# Side-chain replacements in a minibinder against a Capitella teleta glycolipid transfer protein domain

The target is a glycolipid transfer protein domain-containing protein from the marine worm Capitella teleta.

Target sequence: MASCIISTVELLGKAFTPVKSDISQNIQKLERIYITDHEKYSEFRPILQDEIERNLTREKNSATNSLLWLKRALQFIACLLDQIVKDEVKEEPSESIVPFCLVAYENALKRYHGWMIQKVFQVLIKVAPRKKDLLRTLANGEECTDSQVVADMEPYVSLLNANINSVHNLLASMNLNFDDRV

Its binding site centers on a helical stretch from Trp115 to Val127, where the hydrophobic Met116, Ile117, Val120, Val123 and Leu124 lie alongside Lys119 and Lys126. A neighboring patch runs from Lys14 to Asp22, and the terminal Val182 lies at one edge. All structures and binding effects described here are computed predictions, and none is an experimental measurement.

The starting design is a minibinder of 63 residues.

Starting sequence: DYILRRILSLRGKISPFTYRRLLHLYHVIMERRARLGPGDPETRQLIREIRDVADENWRAVNN

Folding the sequences together gives this model.
Amino acid sequence: MASCIISTVELLGKAFTPVKSDISQNIQKLERIYITDHEKYSEFRPILQDEIERNLTREKNSATNSLLWLKRALQFIACLLDQIVKDEVKEEPSESIVPFCLVAYENALKRYHGWMIQKVFQVLIKVAPRKKDLLRTLANGEECTDSQVVADMEPYVSLLNANINSVHNLLASMNLNFDDRV
Amino acid sequence: DYILRRILSLRGKISPFTYRRLLHLYHVIMERRARLGPGDPETRQLIREIRDVADENWRAVNN
């Protein structure tokens, strides 16, 4: 899962390099603690309980904070890809992913960002690649059609949603779904 | 360059999270300008927008 997330953010282009770097650092912190997949998130429970008892849950390098931002990153990617999948079946699919990025940002990240970073992201989203360029990058030189690339996204979106639900349920069960802004 | 100077002046005055993203975004837009030329309408709009964001941040920390 982790490598797929990083690869997906790389497809958004060089403008998202700092976002990719932050996501990668959060994943590495979790991997140093434990190797993760969507069915193994409950294995973080003892670590999170220790953080609660030591009052470390809000620390920048905590497993709690890393899981919060991992969930938010997964939510952004899942929302973006889900919109691409649903748009592809329309009679006139969009050539731009900018509207999809804006919706994904609103749903997954905006409430956790202060006003200044929100303004930066509004410009950042506008430098996202065109949908066709994104899909050809995902094809990675293979001869599959853009429609086949989009069809392969559907099981990936399902996997992302399963991971989102697992992380959310873990954090909710421990009252750790914080809303702090950056 | 005016925009770059404005962004660099924000170091230490805005969150490092915002600063790194703003500075990186500026460089990406300037690379686009170099590749597509100064007359590209989308790039000119992006330059106006990042200038506005840099100015808004500057005003916020200097008031």

It meets the target mainly through its second and third helices. Helix 2, which includes binder residues 17 to 28, lies across the hydrophobic surface and the neighboring patch. Helix 3 runs along the target helix, with binder Leu46 near target Val127 and binder Asn57 near target Met116. Each mutant is made from, and compared with, the current lead, meaning the best design so far. Replacements always refer to the binder.

Mutant 1. Thr18Tyr + Val28Gln is strongly disfavored by the calculation, and the starting design remains the current lead. Both positions are on helix 2, where Thr18 rests against target Met116 and Ile117, and Val28 against target Lys14 and Ala15. The mutant cannot be placed reliably on the target, so its new contacts are unknown. Tyrosine may be too large for the space threonine occupies, and glutamine puts a polar amide where a compact hydrocarbon sat. Either or both could be responsible.

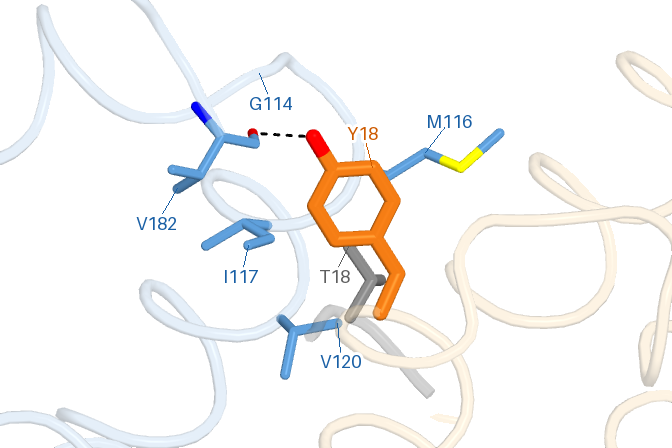
Thr18Tyr is shown near target Met116, Ile117 and Val120, with the old side chain in gray, the new one in orange and the target's residues in blue. The close-ups each come from a single predicted structure, whose polar contacts are dashed; the text counts only contacts that most of the models share.

Mutant 2. Glu56Pro is expected to be a weaker binder and is not kept. Glu56, on helix 3, lies against target Trp115 and Lys119, whereas proline makes no consistent contact. Binder Val53 and Asn57 also lose touch with target Val120 and Met116, respectively, and binder His24 with target Thr17. New contacts, from binder Leu25 to target Val120 and binder Glu31 to target Lys14, do not compensate. Proline cannot donate the backbone hydrogen bond a helix needs, so local distortion plausibly adds to the loss of the side chain.

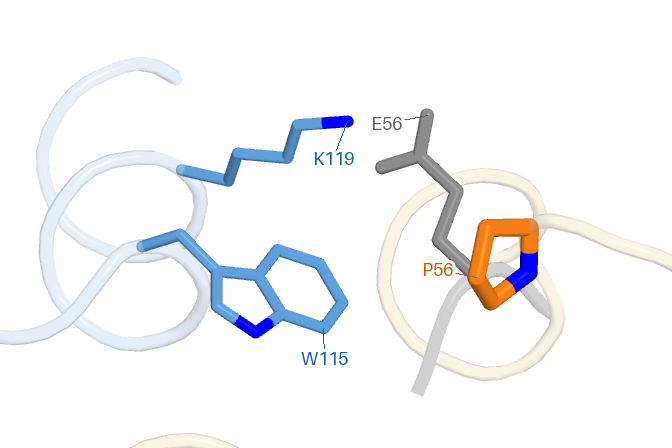
Glu56Pro is shown with target Trp115 and Lys119.

Mutant 3. Thr18Phe is predicted to be severely damaging, leaving the current lead unchanged. The small threonine fits against target Met116 and Ile117, but with phenylalanine there the model finds no dependable binding arrangement. This replacement stands alone, so position 18 accounts for the result. A hydrophobic ring might seem a natural partner for methionine and isoleucine, yet the likely problem is space: a large side chain at a close approach can hold the two surfaces apart.

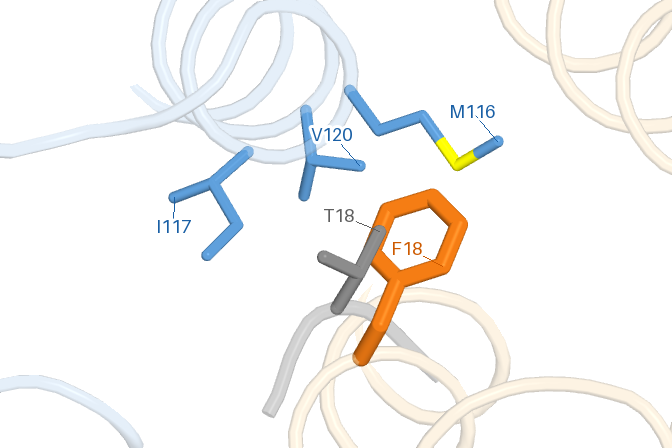
Thr18Phe is shown with target Met116, Ile117 and Val120.

Mutant 4. Phe17Ile + Thr18Met is expected to be a much weaker binder, and neither replacement is retained. In the current lead, Phe17 touches target Ile117 and Val182, next to Thr18 on target Met116 and Ile117. Once again the mutant has no trustworthy position on the target. Methionine is flexible but considerably longer than threonine, which fits the idea of limited room at 18. Isoleucine also changes the shape at 17, however, and its share of the damage cannot be separated.

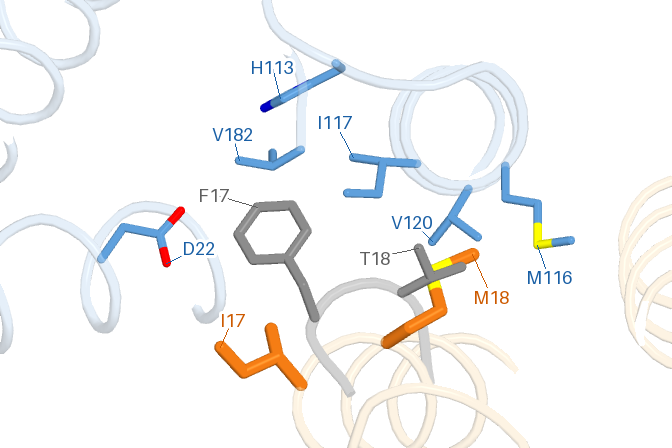
Phe17Ile + Thr18Met is shown with target residues including Met116, Ile117 and Val182.

Mutant 5. Asn57Phe is favored by the calculation and becomes the current lead. Asparagine at this helix 3 position touches only target Met116. Phenylalanine keeps that contact and extends to target Trp115, Lys119 and Val120. The longer side chain probably covers surface that asparagine leaves open, including the hydrocarbon stem of the lysine. Elsewhere, binder Arg21 gains a hydrogen bond to the backbone of target Pro18, while binder His24 and Val53 lose contact with target Ala15 and Val120, respectively.

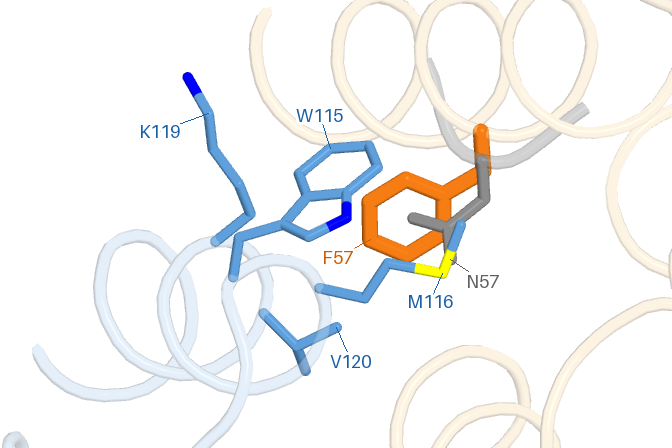
Asn57Phe is shown with target Trp115, Met116, Lys119 and Val120.

Mutant 6. Phe57Glu is predicted to be tolerated, with no clear gain or loss, so Phe57 stays. Glutamate still touches target Trp115 and Met116 but gives up the ring's contacts with Lys119 and Val120, and binder Arg21 picks up target Ile117. That a charged residue does about as well shows that the model does not require an aromatic ring here. Reaching farther than asparagine may be what matters, although the contacts do not fully explain the tie.

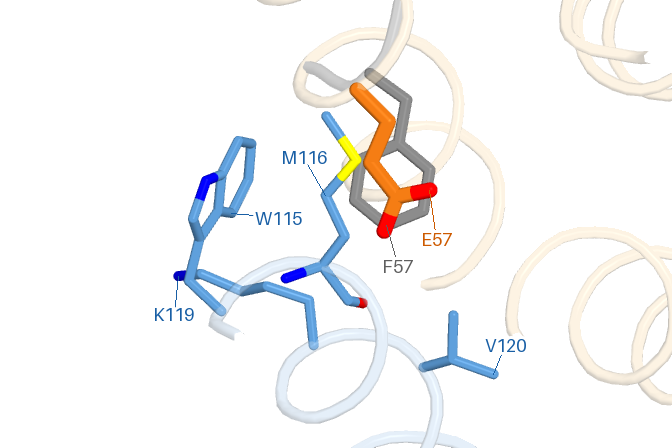
Phe57Glu is shown with target Trp115, Met116, Lys119 and Val120.

Mutant 7. Phe17Leu + Arg21Gln is predicted to be advantageous, and both replacements join Phe57 in the current lead. Leucine preserves the contacts of Phe17 with target Ile117 and Val182. Arg21 had a salt bridge to target Asp22 and a hydrogen bond to the backbone of target Pro18, whereas glutamine only grazes target Pro18, Ile117 and Val120. Meanwhile binder Leu25 gains target Val120, and binder Val28 shifts from target Ala15 to Val127. Smaller side chains may let helix 2 settle better onto the hydrophobic surface, outweighing the lost polar interactions. Neither replacement can be credited individually.

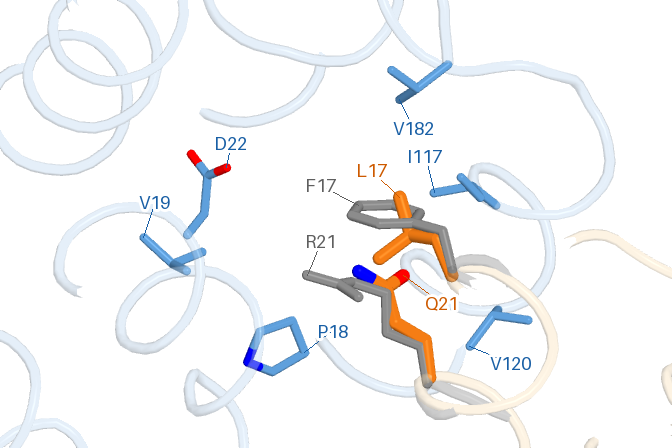
Phe17Leu + Arg21Gln is shown with target residues including Pro18, Asp22, Ile117 and Val182.

Mutant 8. The calculation disfavors Leu46Asp + Glu56Gly, and the pair is dropped. Leu46, on helix 3, makes a hydrophobic contact with target Val127, which the short, charged aspartate scarcely reaches. Glu56 lies against target Trp115 and now forms a salt bridge with target Lys119, while glycine offers no lasting contact and tends to loosen a helix. Both ends of the helix 3 contact strip are therefore affected, and either could explain the decline.

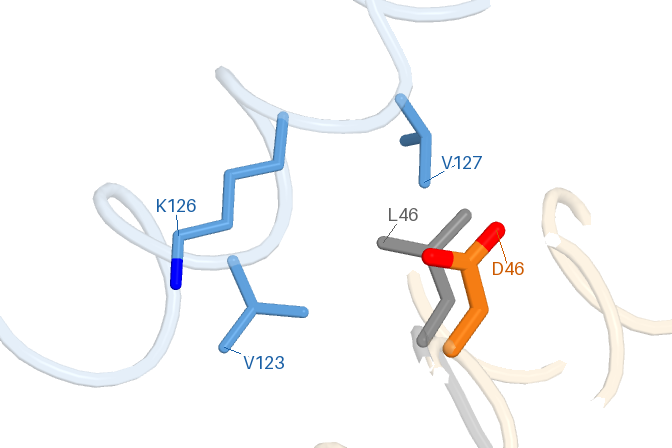
Leu46Asp is shown with target Val123, Lys126 and Val127.

Mutant 9. Phe57Met comes out about even in the calculation, so the current lead keeps phenylalanine. Methionine holds on to target Met116 but loses Trp115, Lys119 and Val120. Elsewhere, binder His24 gains target Leu124 and binder Val53 gains target Lys119, which may offset the loss. Like glutamate, methionine is longer than the original asparagine and can flex to fit. A shorter list of contacts at one residue need not mean weaker predicted binding.

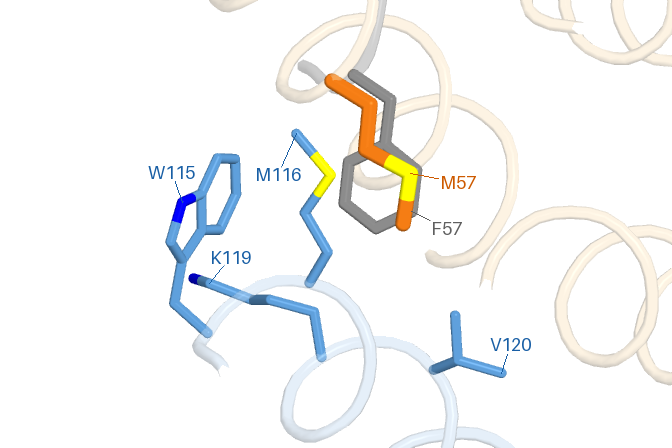
Phe57Met is shown with target Trp115, Met116, Lys119 and Val120.

Mutant 10. Leu25Trp + Phe57Leu is predicted to be highly damaging and is set aside. Leu25, on helix 2, nestles among target Val120, Val123 and Leu124. Tryptophan keeps Leu124 but trades the valines for target Pro18, while Leu57 retains only target Trp115 and Met116. Binder Leu17 and Glu49 lose target Val182 and Val123, respectively, though binder Val53 and Glu56 gain side-chain packing with target Lys119. Since position 57 accepts glutamate and methionine, the bulky tryptophan is the likelier cause, but this pair does not prove it.

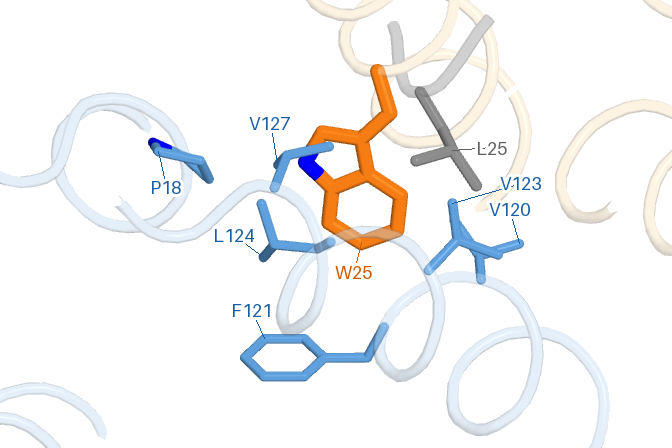
Leu25Trp is shown with target residues including Pro18, Val120, Val123 and Leu124.

Mutant 11. Leu22Thr + Ala60Arg is expected to bind about as well as the current lead and does not displace it. On helix 2, the shorter threonine only brushes target Val120, which leucine contacts fully. On helix 3, arginine keeps alanine's contact with target Trp115 and adds Met116. A loss at one position might be balanced by a gain at the other, or both replacements might matter little.

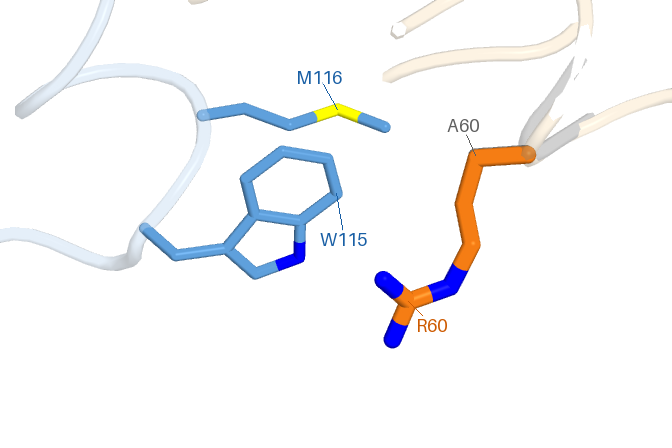
Ala60Arg is shown with target Trp115 and Met116.

Mutant 12. Leu25Phe + Val53Ile is heavily disfavored by the calculation and goes no further. Phe25 still meets target Val123 and Leu124 but loses Val120. Val53, on helix 3, only skims target Lys119, Val120 and Val123, and isoleucine makes fuller contact with Lys119 and Val123. These modest changes do not explain so large a decline. Enlarging two residues that face the same part of the target may crowd the interface. As in mutant 10, an aromatic residue at 25 loses target Val120, but a second replacement again clouds the interpretation.

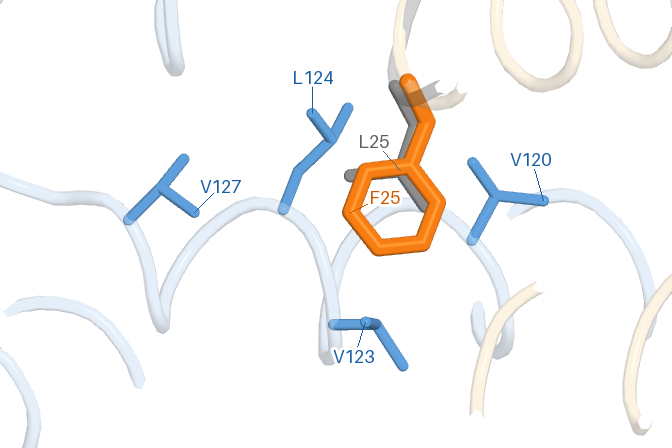
Leu25Phe is shown with target Val120, Val123, Leu124 and Val127.

Mutant 13. Leu22Phe is predicted to be neutral, and the current lead retains leucine. Both side chains touch target Val120. Binder Thr18 gains target Ile117 and binder His24 gains target Leu124, without an evident overall benefit. Together with the threonine in mutant 11, this suggests that position 22 has room for side chains of quite different sizes.

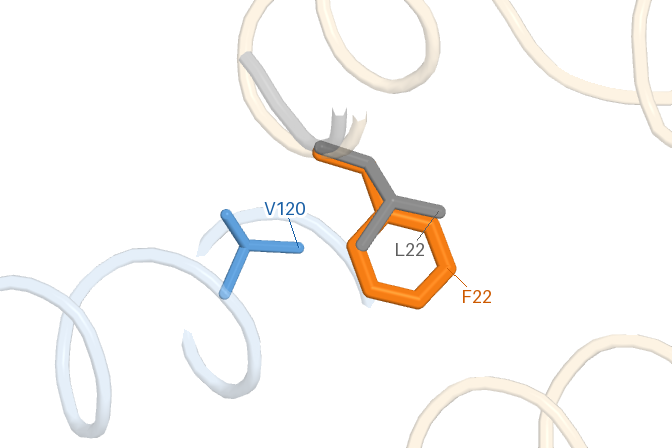
Leu22Phe is shown with target Val120.

Mutant 14. With Phe57Trp, the design is expected to be a far weaker binder, and Phe57 stays. Phenylalanine fits against target Trp115, Met116, Lys119 and Val120, but the tryptophan mutant has no convincing placement on the target. Position 57 therefore appears to have a size limit. It accommodates a single ring or a flexible chain, while the broad, rigid double ring probably cannot fit without displacing the binder.

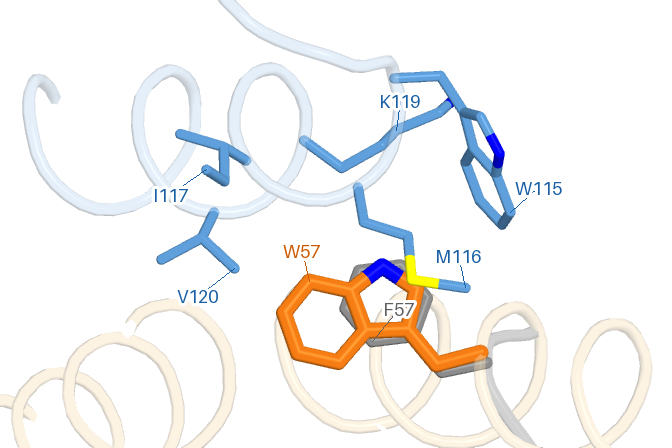
Phe57Trp is shown with target Trp115, Met116, Ile117, Lys119 and Val120.

Mutant 15. Val28Tyr + Phe57Trp is predicted to be very damaging and is not adopted. Tyr28 keeps valine's contact with target Val127 and adds Ala15. Trp57 touches target Met116 and Val120 but loses Trp115 and Lys119, although binder Val53 gains the latter. Binder Leu17 comes away from target Ile117 and Val182, and binder Thr18 from target Met116, as though that end of helix 2 were lifted. Tryptophan alone is already very unfavorable, so little can be concluded about Tyr28 except that it does not rescue the design.

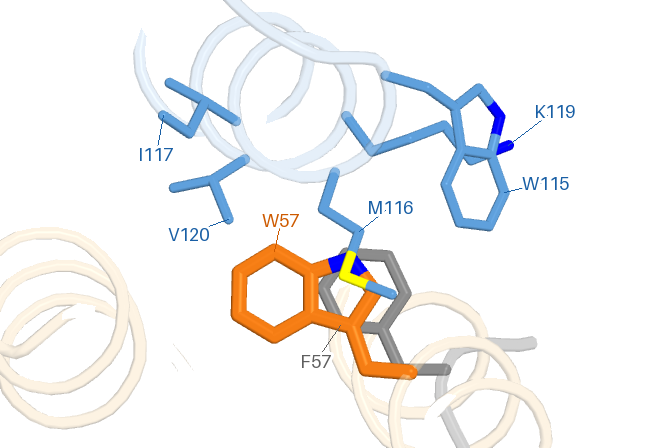
Phe57Trp, as part of the double mutant, is shown with target Trp115, Met116, Ile117, Lys119 and Val120.

Mutant 16. Glu49Pro is disfavored by the calculation, so the current lead stands. Glu49, on helix 3, lies against target Val123 and Lys126 and forms a salt bridge with that lysine. Proline keeps only the Val123 contact. As with the proline at 56, the likely cost is twofold: an acidic side chain beside a target lysine disappears, and the helix backbone is disturbed.

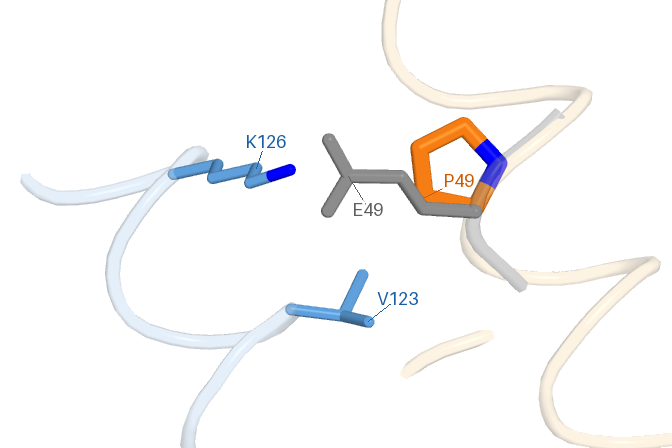
Glu49Pro is shown with target Val123 and Lys126.

The best design overall is mutant 7, which carries Phe17Leu + Arg21Gln + Asn57Phe. It is expected to be a much stronger binder than the starting design, and its interface is modelled with confidence.

Final sequence: DYILRRILSLRGKISPLTYRQLLHLYHVIMERRARLGPGDPETRQLIREIRDVADEFWRAVNN

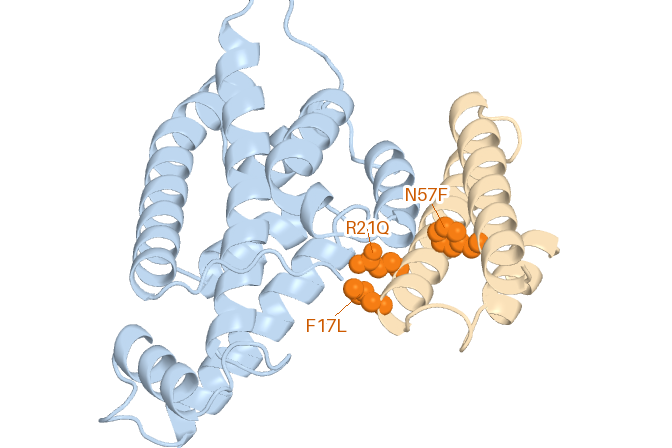
The whole final complex is shown with the target in pale blue, the binder in pale orange and the side chains that differ from the start as orange spheres.

For this target, the predictions favor a closely fitted hydrophobic center. On binder helix 2, that means Leu17 against target Ile117 and Val182, a small residue such as Thr18 against target Met116, and Leu25 among target Val120, Val123 and Leu124. Binder Val28 and Leu46 cover target Val127, and binder His24 hydrogen-bonds to the backbone of target Lys14. Glutamine at binder position 21 is favored together with Leu17, so the salt bridge to target Asp22 appears dispensable. Binder position 22 is permissive.

On helix 3, the predictions favor keeping Glu49 and Glu56 opposite target Lys126 and Lys119, much as binder Glu31 on helix 2 pairs with target Lys14. Binder position 57 does best with a side chain that reaches farther than asparagine over the surface around target Met116, with phenylalanine, methionine and glutamate faring similarly. The calculations argue against phenylalanine at 18, tryptophan at 57 and proline at 49 or 56. Paired replacements also suggest avoiding other large residues at 18, aromatic rings at 25, aspartate at 46 and glycine at 56.